User: The target is a CsbD family protein from an unclassified Nitrosomonas.

Target sequence: MGWNTVERNWKELKGKLKETWGDMTDDELNVIAGKRERLVGKIQTKYEVAKEDAERQVNAFAHDCDSC

Starting nanobody, numbered sequentially: QVQLVESGGGVVQPGRSLRLSCAASGSIKGIYSAGWYRQAPGKQRELVASIFLLNFNLNYADSVKGRFTISRDNSKNTMYLQMNSLKPEDTAVYYCYAKAYPPGTPGQEKYQEYWGQGTQVTVSS

This is the structural model for those sequences.
């Protein structure tokens, strides 16, 4: 699954994003705007995890996104 | 091969409770997501409850919020779905699942998906 597909469908994916990261707000997701680096950084700060852990979460999300 | 086995289904009256169990036949390394789906006759399969194990976020379908609780017992390799205040519309086959991304050779890691065969829950007077 290419990240460009996630980015193009970001608006439709907000529900799945909240299923994975329940503490994310709509405003935060709007600022991220489908940019992978911004999502990784927000996960690091909001969930207090290292970059490697945040990237693992993002990779799992992208893999599970069958409609992406 | 590791298999998931559901148990605890049955026929119950409306308003009653059931507890479903999902036991793994062996160790699954690198689980990042686990949960329950259900499929009612003539309907598409729907997510009921899930745990995203990388951050422990719980997610529930709107139709079951406040009535169902997902949990797990790591010492027994078992996941549970406590179903309270059951309604006829909860009638379905319930499937447990686990998704894993085990550590492996760099750049060659493989995603794995495990499903149970399902357990019937029937809520009827």

Reply: All structures and binding effects here are computed predictions, not measurements.

User: What does F52->L do in the binder's CDR2?

Reply: It scores below the starting design, which remains our reference. F52 rests against target T20, Q57 and A60, and with leucine no reliable pose emerges. The smaller side chain probably covers this patch less well than the ring.

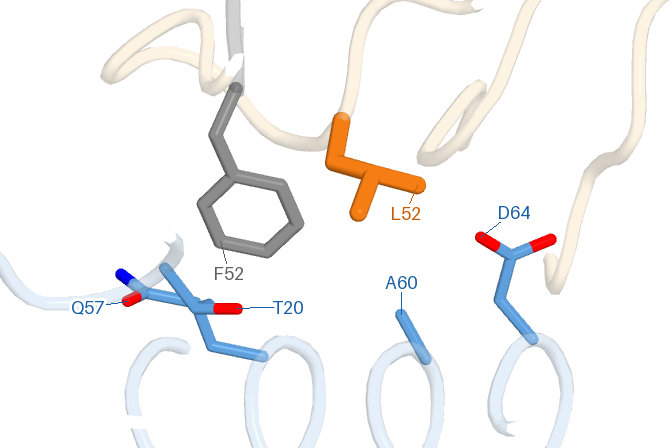
F52->L beside target T20, Q57, A60 and D64, with the old side chain gray, the new one orange and target residues blue. In every panel, a dashed line is a polar contact in that particular model; the description keeps to bonds found in a majority of the models.

User: How about N55->E in CDR2 with Y111->S in CDR3?

Reply: Predicted affinity falls sharply. In the reference, N55 hydrogen-bonds to the target's T20 backbone and touches its Y47, while Y111 bonds to the target's N59 backbone and lies against its H63. The variant's placement is uncertain, and this round cannot separate the changes.

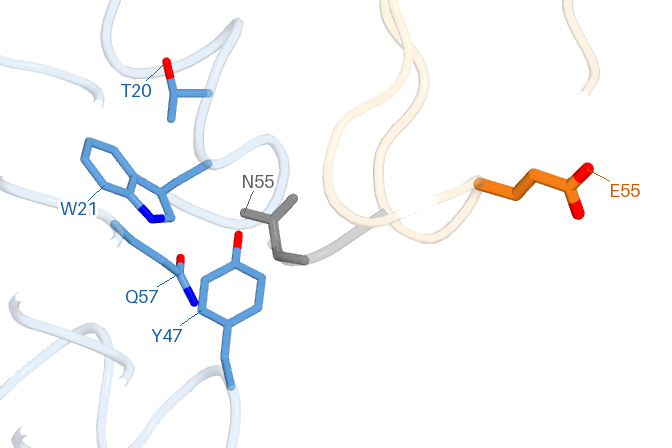
N55->E, overlaid on the earlier pose, near target T20, W21, Y47 and Q57.

User: And S33->R in CDR1 with Y101->S in CDR3?

Reply: The pair scores far above the reference and replaces it. S33 has no stable contact, whereas arginine reaches target T20 with a hydrogen bond and D64 with a salt bridge. Binder position 101 loses its backbone bond to target R56, and Y111 its bond to target N59. Arginine plausibly drives the gain, though both changes carry forward together.

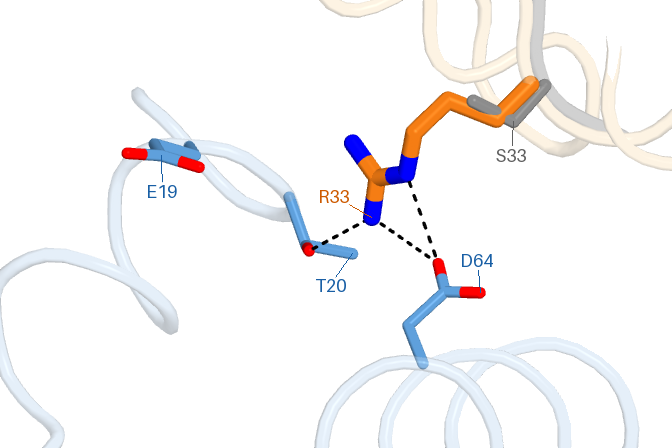
S33->R with target E19, T20 and D64.

User: What happens with F52->E plus Y111->S?

Reply: This variant underperforms badly in silico and has no dependable pose. It removes the rings that cover target T20, Q57, A60 and H63. Burying a carboxylate at binder position 52 may be costly, but neither change is isolated.

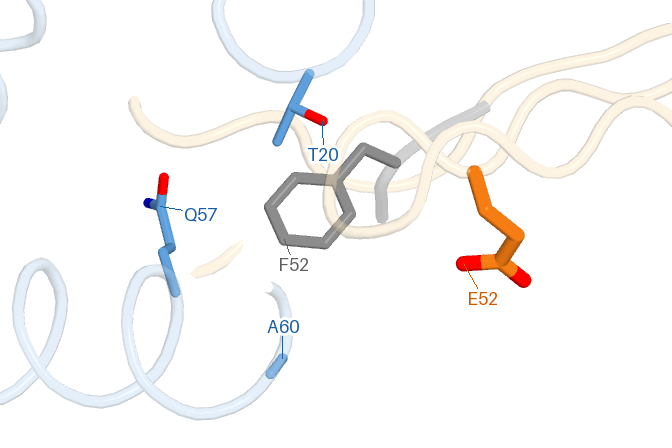
F52->E with target T20, Q57 and A60.

User: What about Y32->R with R33->A in CDR1?

Reply: It scores far below the reference. Y32 sits against target A60 and D64 and hydrogen-bonds to the latter. That ring and R33's charged group are both removed, and the binder cannot be placed reliably. An arginine one position earlier apparently cannot compensate.

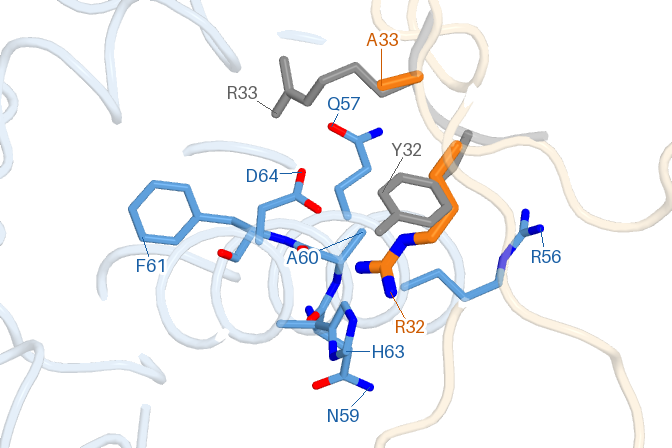
Y32->R and R33->A, overlaid on the earlier pose, near target A60, H63 and D64.

User: And R33->N alone?

Reply: Predicted affinity drops steeply. Asparagine only grazes target D64, without arginine's salt bridge or its bond to target T20. Being polar seems insufficient here.

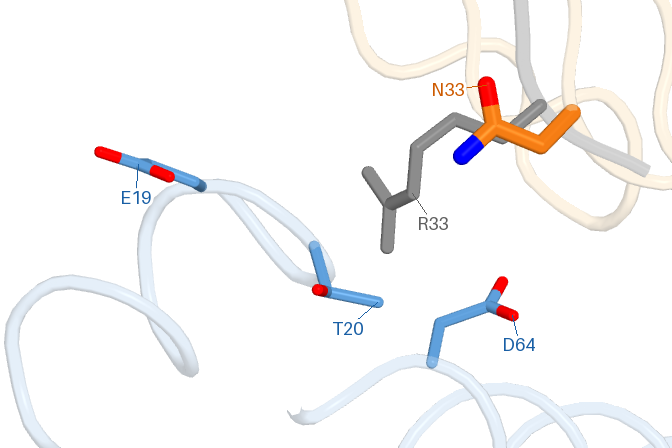
R33->N with target E19, T20 and D64.

User: How does R33->T fare?

Reply: It also scores far below the reference. Threonine hardly reaches target D64, and binder K99 loses its own salt bridge to that residue. Together, these rounds suggest that position 33 needs arginine's length, its charge or both.

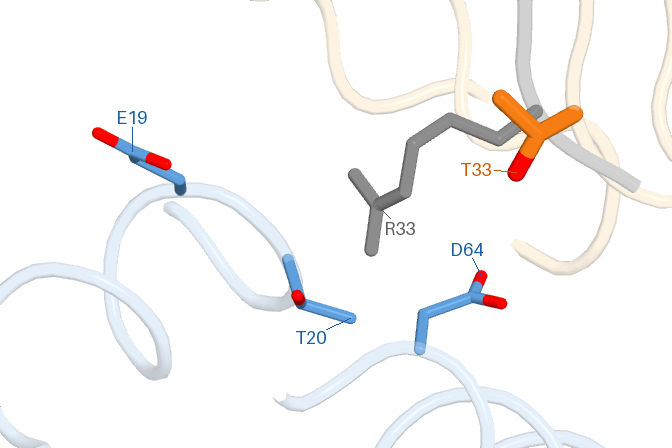
R33->T beside target E19, T20 and D64.

User: What does Y111->H do?

Reply: It underperforms in silico. Histidine keeps tyrosine's contact with target H63, adds a bond to its backbone and touches target D66. Binder R33 also settles against target D64, but Y32 loses its hydrogen bond there, which may offset the additions.

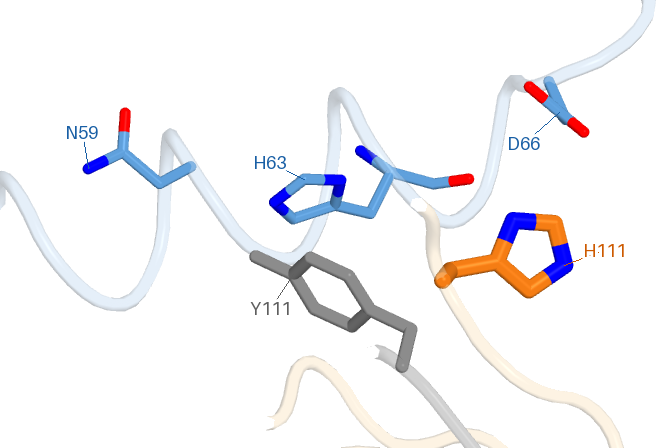
Y111->H with target N59, H63 and D66.

User: And N57->R in CDR2?

Reply: Computed affinity falls. N57 bonds to the backbone of target E19 and G22 and rests on T20, while arginine keeps only the E19 bond. New bonds appear elsewhere, but binder R33 loses its bond to target T20, and N55 its bond to target Q57. The compact amide probably fits this stretch of backbone better.

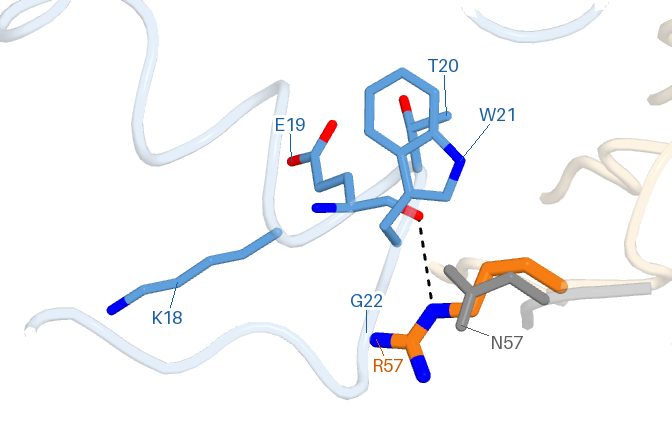
N57->R alongside target K18 through G22.

User: What about the binder's N59->Q, also in CDR2?

Reply: It scores below the reference. Glutamine is one methylene longer, but both amides lie against target E19, so the contacts do not explain the drop.

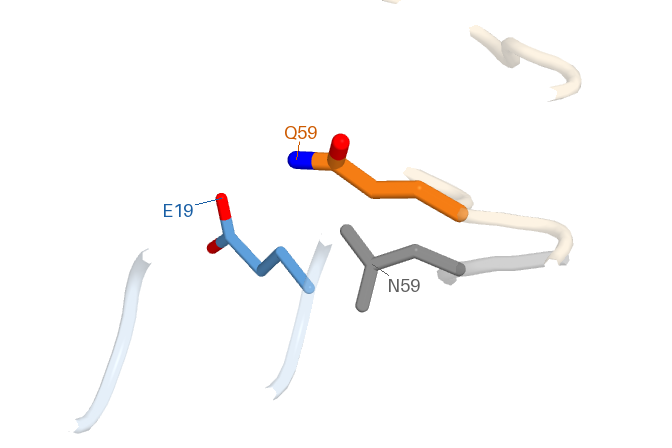
Binder N59->Q with target E19.

User: And N55->Q?

Reply: Predicted affinity declines. In the current reference, N55 bonds to target Q57 and the T20 backbone; glutamine instead leans on target Y47. CDR3 gains contacts, but R33 loses its links to target T20 and D64, and F52 leaves target Q57. The extra length may shift how the whole binder sits.

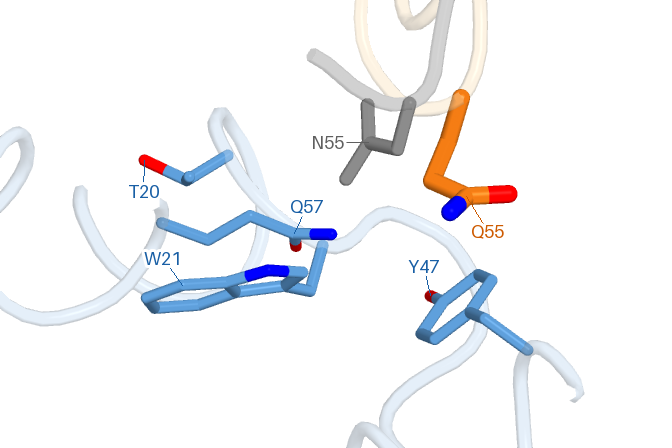
N55->Q with target T20, W21, Y47 and Q57.

User: How does Y32->H compare?

Reply: It outperforms the reference in silico and takes its place. Like tyrosine, histidine contacts target A60 and D64 and hydrogen-bonds to the latter. Binder K99 trades its salt bridge with target D64 for simple packing. The smaller ring may fit more comfortably, though the contacts give no clear reason.

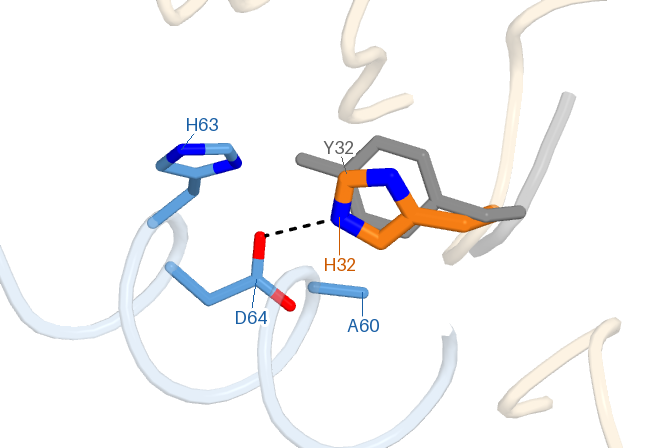
Y32->H with target A60, H63 and D64.

User: What about the binder changes N59->L and S101->P together?

Reply: They score far below the reference. Leucine touches target E19 as asparagine does, and proline meets target H63 where serine has no lasting contact, but K99 comes away from target D64. A stiffened CDR3 or a nonpolar group beside glutamate could be responsible; the round cannot tell which.

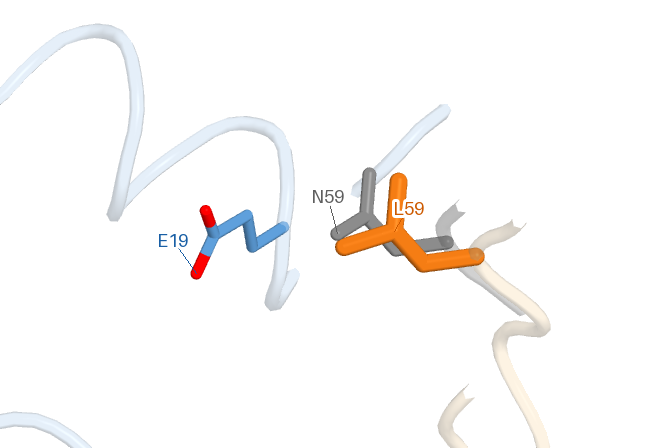
Binder N59->L beside target E19.

User: And Y111->S by itself?

Reply: Predicted affinity rises, making this the reference. Tyrosine merely rests on target H63. Serine nestles against target H63 and D64, hydrogen-bonding to their backbones and to the D64 side chain. Binder P102 and the E109 backbone also engage target H63, so the small residue probably lets CDR3 approach more closely. The earlier losses involving Y111->S may therefore stem from its partner changes, although the surrounding sequence differs too.

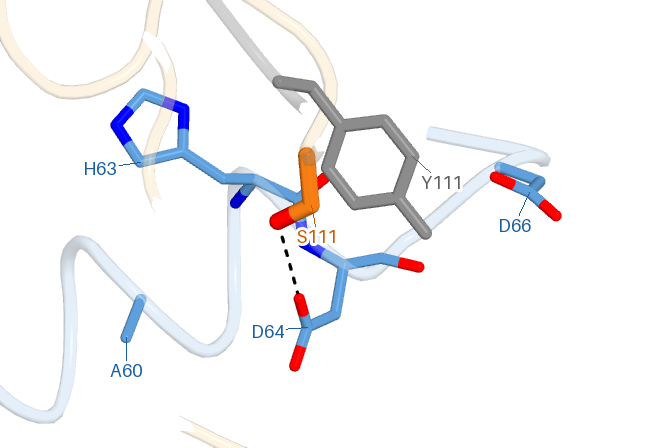
Y111->S with target A60, H63, D64 and D66.

User: What does K99->E do in CDR3?

Reply: It underperforms by a wide margin in silico. K99 lies against target D64 and bonds to its backbone, while the variant has no trustworthy pose. Repulsion between glutamate and that aspartate is a likely cause.

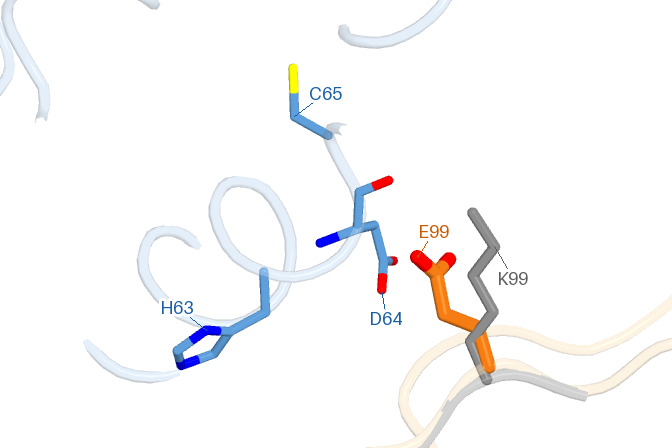
K99->E, overlaid on the earlier pose, near target H63, D64 and C65.

User: How about F52->S?

Reply: Modelled affinity falls steeply, and the binding pose is unresolved. Serine is presumably too small to cover target T20, Q57 and A60. Along with the leucine result, this points to a need for a broad nonpolar ring.

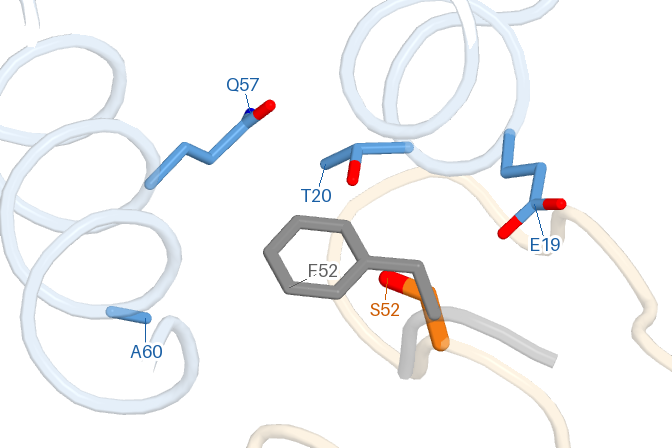
F52->S with target E19, T20, Q57 and A60.

User: And G107->D in CDR3?

Reply: It scores about level with the reference, which stays. Glycine only brushes target M1 and H63, whereas aspartate bonds to the target's G2 backbone. Binder G104 and P106 gain contacts around target H63, but L54 leaves target R56 and K99 loses its bond to target D64. The gains and losses seem to cancel.

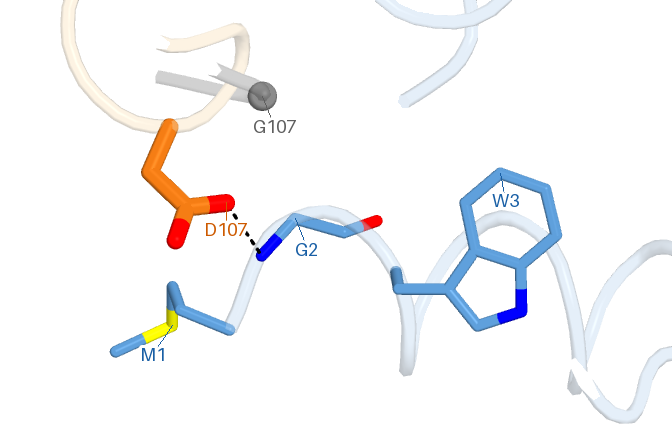
G107->D, with the old binder overlaid on the new pose, near target M1, G2 and W3.

User: Which design is best overall?

Reply: The one carrying Y32->H, S33->R, Y101->S and Y111->S. It scores far above the start, and its interface is confidently predicted.

Final sequence: QVQLVESGGGVVQPGRSLRLSCAASGSIKGIHRAGWYRQAPGKQRELVASIFLLNFNLNYADSVKGRFTISRDNSKNTMYLQMNSLKPEDTAVYYCYAKASPPGTPGQEKSQEYWGQGTQVTVSS

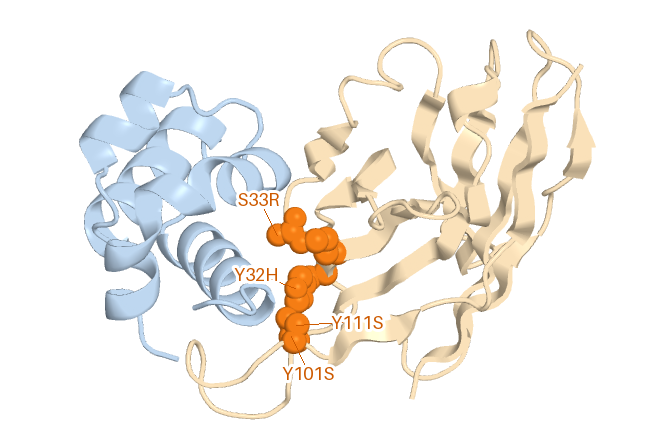
The final complex, with the target pale blue, the binder pale orange and side chains that differ from the start as orange spheres.

User: What does this target want from a binder?

Reply: The predictions favor surrounding target D64 with hydrogen-bonding and positive side chains: histidine at binder position 32, arginine at 33, lysine at 99 and a small serine at 111, which also engages target H63. In CDR2, they favor aromatic F52 over target T20, Q57 and A60, with L54 packing nearby. Short asparagines are preferred at binder positions 55 and 57, facing the target backbone from E19 to G22, and at 59, beside target E19.

They disfavor shortening R33, shrinking F52, reversing the charge of K99 and lengthening those asparagines. Added contacts offer no predicted benefit in themselves, particularly when they come at the expense of CDR1's bonds to target T20 and D64.